# Minibinder contacts with fructose PTS transporter subunit IIA

The binder covers a largely hydrophobic helix face on fructose PTS transporter subunit IIA, together with neighboring loops and strands that carry polar and charged side chains. The starting design is a helical minibinder of 75 residues.

Target sequence: MLISKKLINMNIQADNKNGIIDQLAILANADSRLNDLDTFRQAVYDREAEVSTSLGYSVAVPHGKTDAVREPFVCFAKSTKGVMWNKQLVHLVFMIGVPLDAEGNDYLNILANIARNIMNEEFRDDLFKTTDKNQVINIINNGEKEG

Starting design: MEALREFLEEMEELGRNNPEYADYEGFRNVVGFAPQILEYEDALKDEELAEEFLEIFERMLEHIKRKVEERERRQ

Predicted structure:
């Protein structure tokens, strides 16, 4: 339930990080994860403007905590060309939405799963090689269970 | 809980006080995680989750230092 195949873009094309955020927010809205698309996009933009969410490993985690989110969700995107994200070239994006009334555990559990997985070079290589959205979903969900 | 918070605050301060550390990709990666977590530090009252992050970051620092050293040896 955290992520579905509809929340995955296996080869996203954008000129900048806001283009990535826009496209993933549209997927989240179409999968009924948002109460208000524009409010969620602005929350993610505002958060990114405070301190960029690039993590290294060619990964970024743009996110928003807002009442425009119905339940916690994750979008995943892979960019073959990469996009500049605060002076780093990013190829893997995990966009995270959490409701405003969440205690924060939801976001941090998601982030912990991402952190554990992206340290593993084989994991990153498998994400680049796979065309299987179900494999992506399994990795994210199983990390939460292994916790 | 205080151990993880203190660790993350120290890493942020090291980055601010030592701008030359930004030249090391491994250090930039660890510092990149701190603000993502400190925004939600009240949620780290879950001791198990806080210990998980501390363990992750200790492993990440060791792994990143090794990669930085390997890259610099090629030059």
């Amino acid at each position: 339930m955290l992520i579905s195949k509809k929340l995955i873009n296996m080869n996203i094309q954008a000129d900048n990080k806001n283009g990535i955020i826009d496209q993933l927010a549209i997927l989240a809205n179409a999968d009924s994860r948002l109460n208000d698309l524009d409010t969620f996009r602005q929350a993610v933009y505002d958060r990114e403007a405070e301190v960029s969410t690039s993590l290294g490993y060619s990964v970024a985690v743009p996110h928003g905590k807002t009442d425009a989110v119905r339940e916690p969700f994750v979008c995943f995107a892979k960019s073959t060309k990469g996009v500049m994200w605060n002076k780093q070239l990013v190829h893997l994006v995990f966009m995270i939405g959490v409701p405003l009334d969440a205690e924060g555990n939801d976001y941090l559990n998601i982030l912990a799963n991402i952190a554990r997985n992206i340290m593993n070079e084989e994991f990153r290589d498998d994400l680049f090689k796979t065309t299987d959205k179900n494999q992506v979903i399994n990795i994210i969900n199983n990390g939460e269970k292994e916790g | 809980m205080e151990a993880l918070r203190e660790f993350l605050e120290e890493m942020e301060e090291l980055g601010r006080n030592n701008p030359e550390y930004a030249d090391y990709e491994g250090f930039r990666n660890v510092v990149g995680f701190a603000p993502q977590i400190l925004e939600y530090e009240d949620a780290l009252k879950d001791e198990e989750l806080a210990e998980e992050f501390l363990e992750i970051f200790e492993r990440m620092l060791e792994h990143i230092k090794r990669k930085v050293e390997e890259r610099e040896r090629r030059q």

All structures and effects here come from computer prediction, and none is measured in an experiment. Each trial is compared with the parent, the best design up to that point. Changed residues always belong to the binder, and the residues they contact belong to the target.

## The polar rim and the helix face

Trial 1 makes D23→E + Q36→A. D23 in helix 2 has no steady target contact, while Q36 in helix 3 hydrogen-bonds to target R47. The predicted effect is negative, and the complex cannot be placed with confidence. Alanine cannot make that hydrogen bond, a plausible cause, although the two changes are not separated.

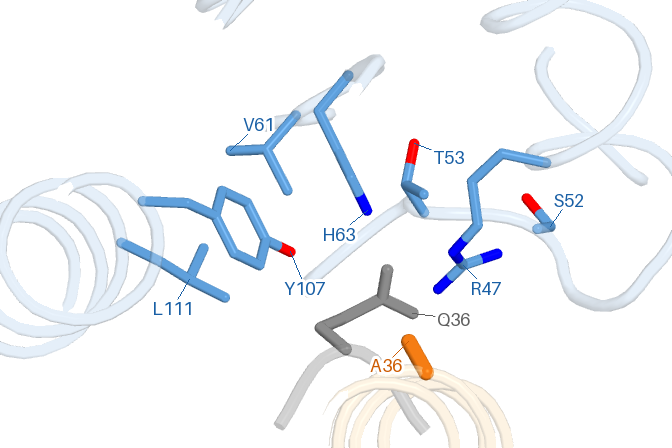
Q36→A near target R47, H63 and Y107, with the old side chain in gray, the new one in orange and target residues in blue. Each close-up shows one of several predicted models, with close polar atoms joined by dashes; the text goes by what most predictions agree on, which may be fewer bonds.

Trial 2 combines Y40→I + I56→T. Y40, in a binder loop, rests on target K65, G104, Y107 and L108, and I56 in helix 5 lies against A112, A115, R116 and M119. The pair has a negative predicted effect, with no reliable pose. Both replacements are smaller and threonine is more polar, so the helix face is probably less well covered.

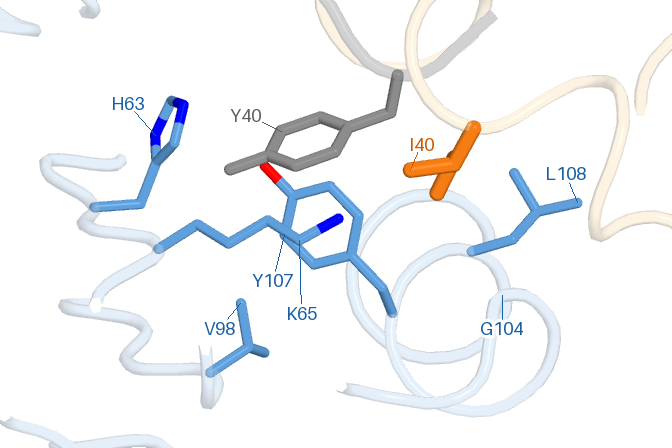
Y40→I beside target K65, G104, Y107 and L108.

Trial 3 introduces Q36→E + H63→D. Q36 holds its hydrogen bond to target R47, and the binder's H63 in helix 5 only grazes target Y57. Here the predicted effect is strongly positive, and this design becomes the parent. E36 forms a salt bridge with R47, hydrogen-bonds to the target's H63 and Y107, and packs on Y107. D63 hydrogen-bonds to Y57 and rests against it. Elsewhere, binder E25 gains contacts with N86 and K87, while Y40 stops packing on K65. Carboxylates appear to suit these hydrogen-bond donors, but neither change can be credited alone.

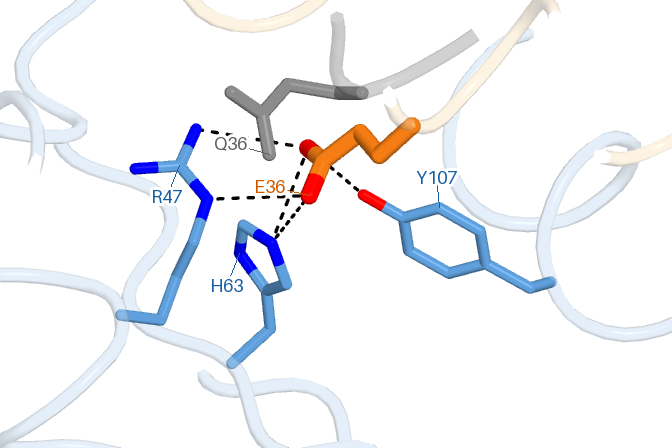
Q36→E with target R47, H63 and Y107, the old binder laid onto the new pose.

Trial 4 makes A34→L + E55→R, in helices 3 and 5. Neither original residue touches the target steadily. The predicted effect is positive, and both changes are carried into the new parent. L34 and R55 also lack steady contacts, but binder E36 now packs on target H63 and K65 and adds a salt bridge with K65, while binder E52 loses its packing on A112. The benefit may be indirect, and the contacts do not establish its cause.

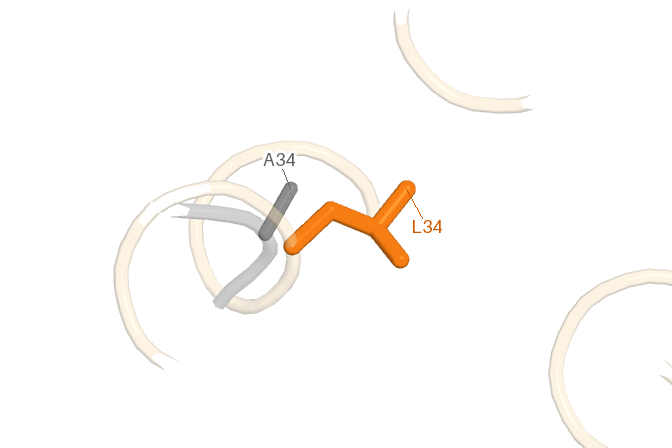
A34→L, with no target residue close enough to be drawn.

## The hydrophobic center

Trial 5 pairs Y40→K + I56→V. In this parent, Y40 hydrogen-bonds to target K65 and covers G104, Y107 and L108, while I56 still spans A112, A115, R116 and M119. A large negative effect is predicted, and no dependable pose emerges. Lysine would bring positive charge near K65, and valine offers less nonpolar surface than isoleucine. Either could contribute.

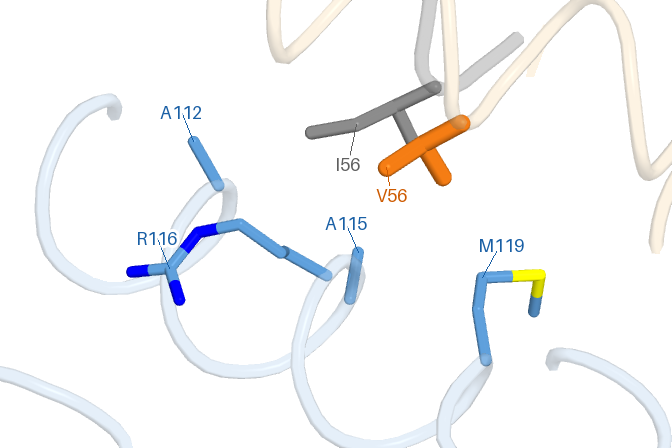
I56→V facing target A112, A115, R116 and M119.

Trial 6 makes F33→V + I56→W. F33 in helix 3 sits among target T53, L55, H63 and L111, and I56 occupies the patch around A115. The predicted effect is strongly negative, and the binder's placement is uncertain. Valine may leave a gap where the ring lay, and tryptophan may be too bulky for the space between the helices.

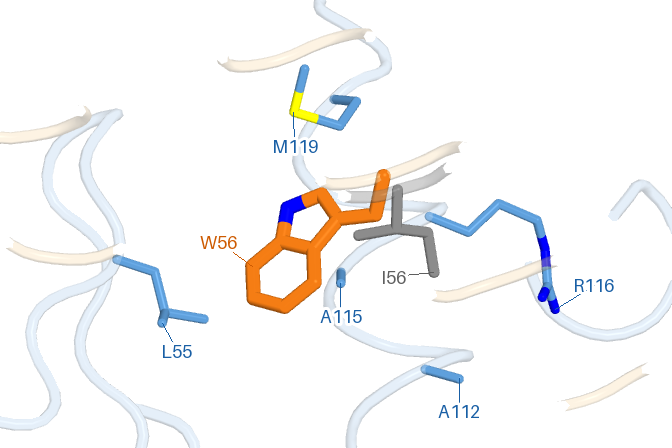
I56→W near target L55, A112, A115, R116 and M119.

Trial 7 tests N29→D + F33→I. N29 packs on target V51 and S52 and hydrogen-bonds to Q88 and the S54 backbone, one helical turn from where F33 meets T53, L55, H63 and L111. Together they give a large negative predicted effect. D29 still hydrogen-bonds to S54 and Q88 but leaves V51 and S52, and I33 reaches only L55. Binder R28 also comes close to the like-charged K87. Hydrophobicity alone seems insufficient at position 33 without the ring's reach.

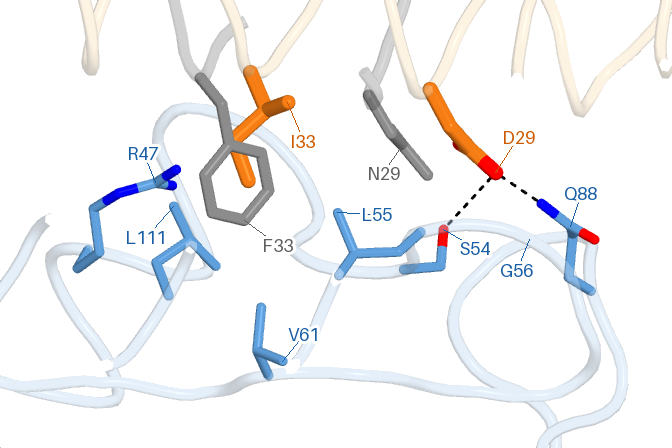
F33→I and N29→D near target S54, L55, Q88 and L111.

Trial 8 combines Y40→D + I56→F, replacing the residues that cover target G104, Y107 and L108 and the stretch from A112 to M119. The effect is predicted to be strongly negative. D40 touches only L108 and makes no salt bridge with K65, despite its charge. F56 keeps A115 and M119 but loses A112 and R116. Shape probably matters at both sites, since smaller and larger replacements at 56 all appear in poorer designs, though never alone.

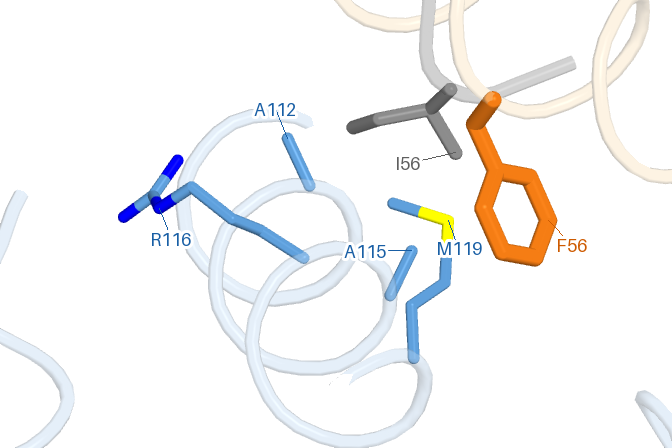
I56→F against target A112, A115, R116 and M119.

## The charged edge and neighboring loops

Trial 9 makes E36→T + L49→M. E36 forms salt bridges with target R47 and K65 and hydrogen bonds with H63 and Y107, and L49 in helix 5 touches L108. The prediction shows a large negative effect. T36 retains only R47, through packing and a hydrogen bond, while M49 keeps L108 and adds N109. A short, neutral side chain probably cannot hold together the network that glutamate makes.

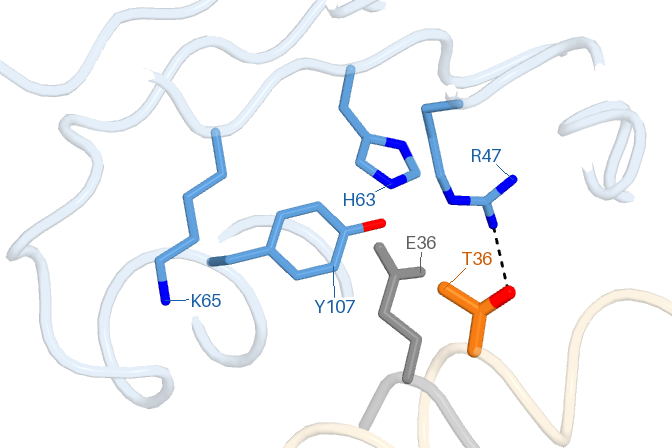
E36→T among target R47, H63, K65 and Y107.

Trial 10 introduces G26→L + Y40→R. G26 in helix 3 scarcely meets target Q88, whereas Y40 bonds to K65 and lies across G104, Y107 and L108. The predicted effect is negative by a wide margin. R40 keeps Y107 and L108 but loses G104 and places its positive charge near K65. L26 packs on Y57, and binder E25 moves from its hydrogen bonds with N86 and K87 to one with S54. Repulsion and this rearrangement are both plausible causes.

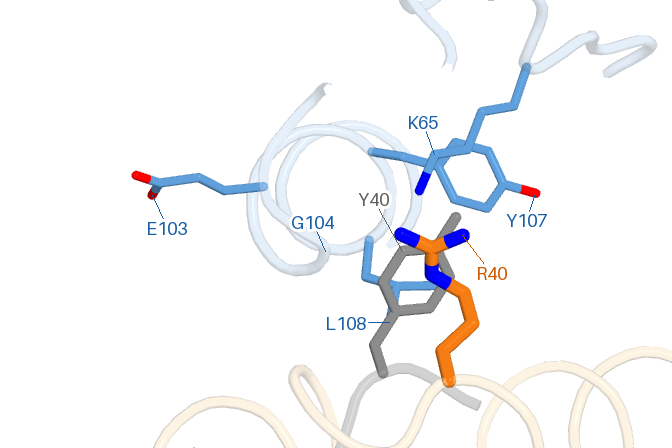
Y40→R near target K65, G104, Y107 and L108.

Trial 11 pairs E25→Q + I37→V, both in helix 3. E25 hydrogen-bonds to target N86 and the K87 backbone and packs on K87, while I37 contacts L108 and L111. These changes have a strongly negative predicted effect. Q25 keeps only the packing, V37 loses L111, and the salt bridge from binder E36 to K65 disappears. Removing a charge and a methyl group seems to loosen both the edge and the center.

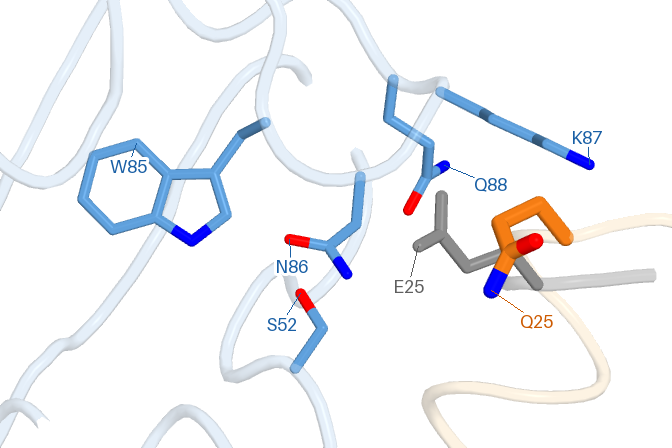
E25→Q beside target N86, K87 and Q88.

Trial 12 makes E36→F + D63→E. E36 engages target R47, H63, K65 and Y107, and D63 hydrogen-bonds to Y57. The predicted effect is large and negative, leaving no trustworthy pose. Phenylalanine cannot replace the salt bridges or hydrogen bonds, which likely matters more than lengthening the acid at 63, although that is not tested separately.

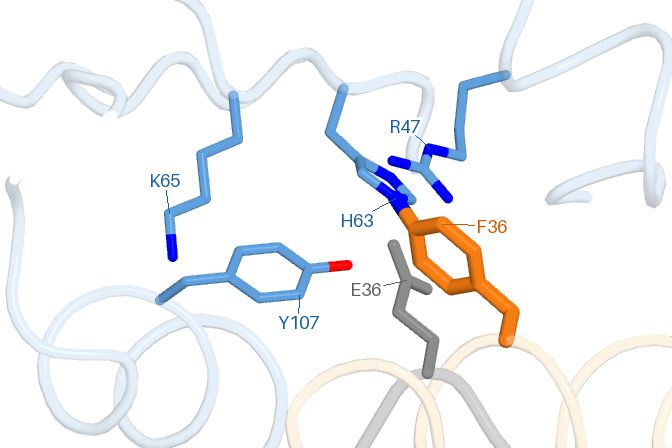
E36→F with target R47, H63, K65 and Y107.

## Along the target helix

Trial 13 tests Y40→H + A43→S. Y40 links target K65 with G104, Y107 and L108, and A43 in helix 4 sits on G104 and N105. The pair is predicted to have a strongly negative effect. Yet H40 keeps every partner except G104, and S43 adds hydrogen bonds to N105. The contacts explain the size of the effect poorly, though the smaller ring and added polarity may weaken nonpolar packing.

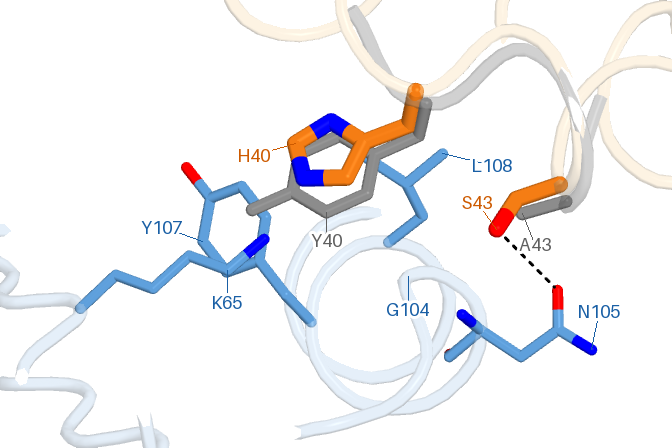
Y40→H and A43→S near target K65, G104, N105, Y107 and L108.

Trial 14 combines F33→Q + I37→L. F33 contacts target T53, L55, H63 and L111, and I37 shares L111 and also touches L108. A strongly negative predicted effect follows. Q33 only brushes R47 and L55, and L37 keeps just L108. Neither now covers L111, suggesting that this hollow favors an aromatic ring with isoleucine beside it.

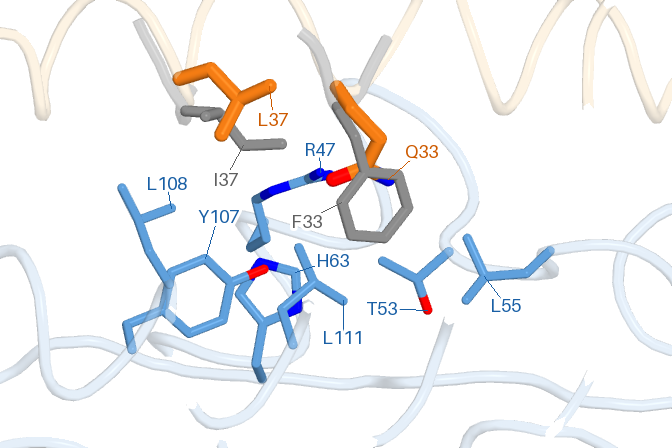
F33→Q and I37→L around target T53, L55, L108 and L111.

Trial 15 makes E36→R + E52→N. E36 pairs with target R47 and K65, and E52 in helix 5 forms a salt bridge with R116. The predicted effect is sharply negative, and the complex is not confidently modelled. Arginine would face positive charges and asparagine cannot form a salt bridge, so both changes probably reduce charge complementarity.

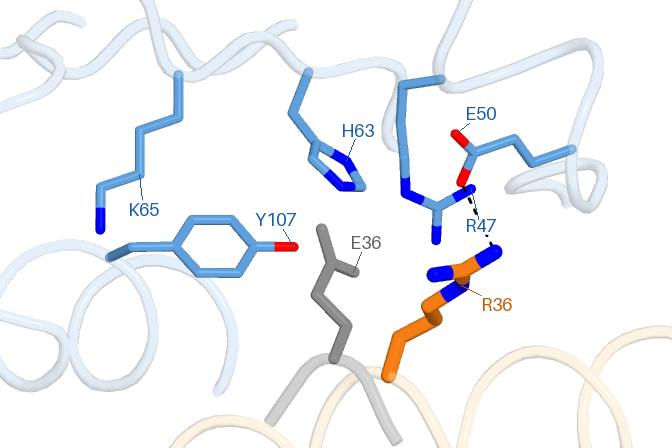
E36→R near target R47, H63, K65 and Y107.

Trial 16 introduces R59→H + M60→F in helix 5. R59 packs on target M119 and hydrogen-bonds to its backbone, while M60 touches Y57, A115 and M119. The predicted effect is about neutral, and the parent is retained. H59 keeps the packing but loses the hydrogen bond, and F60 adds L55 and I118. The gain and loss may offset each other, or this end may simply be tolerant.

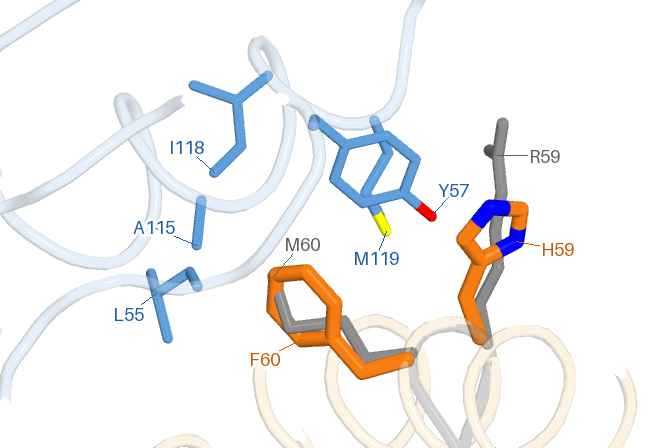
M60→F and R59→H near target L55, Y57, A115, I118 and M119.

## What the target wants from a binder

The best design comes from trial 4 and carries A34→L + Q36→E + E55→R + H63→D. Its interface is confidently modelled and predicted to be far better than the starting one.

Final design: MEALREFLEEMEELGRNNPEYADYEGFRNVVGFLPEILEYEDALKDEELAEEFLRIFERMLEDIKRKVEERERRQ

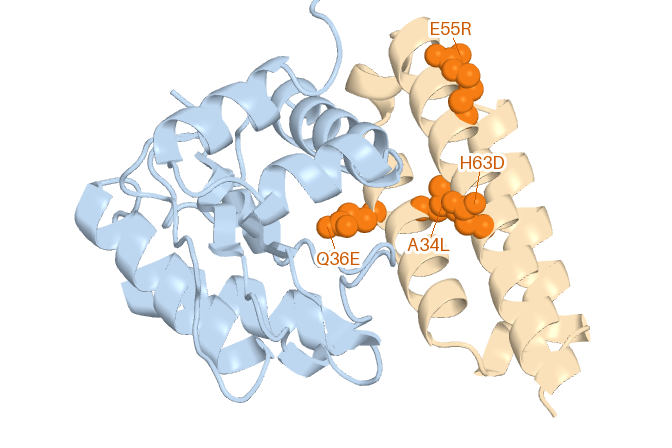
The whole final complex, with the target in pale blue, the binder in pale orange and side chains that differ from the start as orange spheres.

The predictions favor closely fitted hydrophobic side chains bordered by acids, with the caution that every trial changes two positions. In the center, binder F33 and I37 cover target L55, L108 and L111, supported by L44, L49 and F53. Binder Y40 provides a ring over G104, Y107 and L108 and a hydrogen bond to K65, while I56 fits between A112 and M119.

At the rim, the predictions favor glutamate at binder position 36, facing target R47, H63, K65 and Y107. Binder E25 and N29 bond to the target's loop region around S54 and N86 to Q88, E52 pairs with R116, and D63 bonds to Y57. Positions 59 and 60 appear more permissive.

The predictions disfavor positive charge near target R47 and K65, loss of the acid at binder position 36, smaller or polar replacements for F33 and Y40, and reshaping I37 or I56, even conservatively.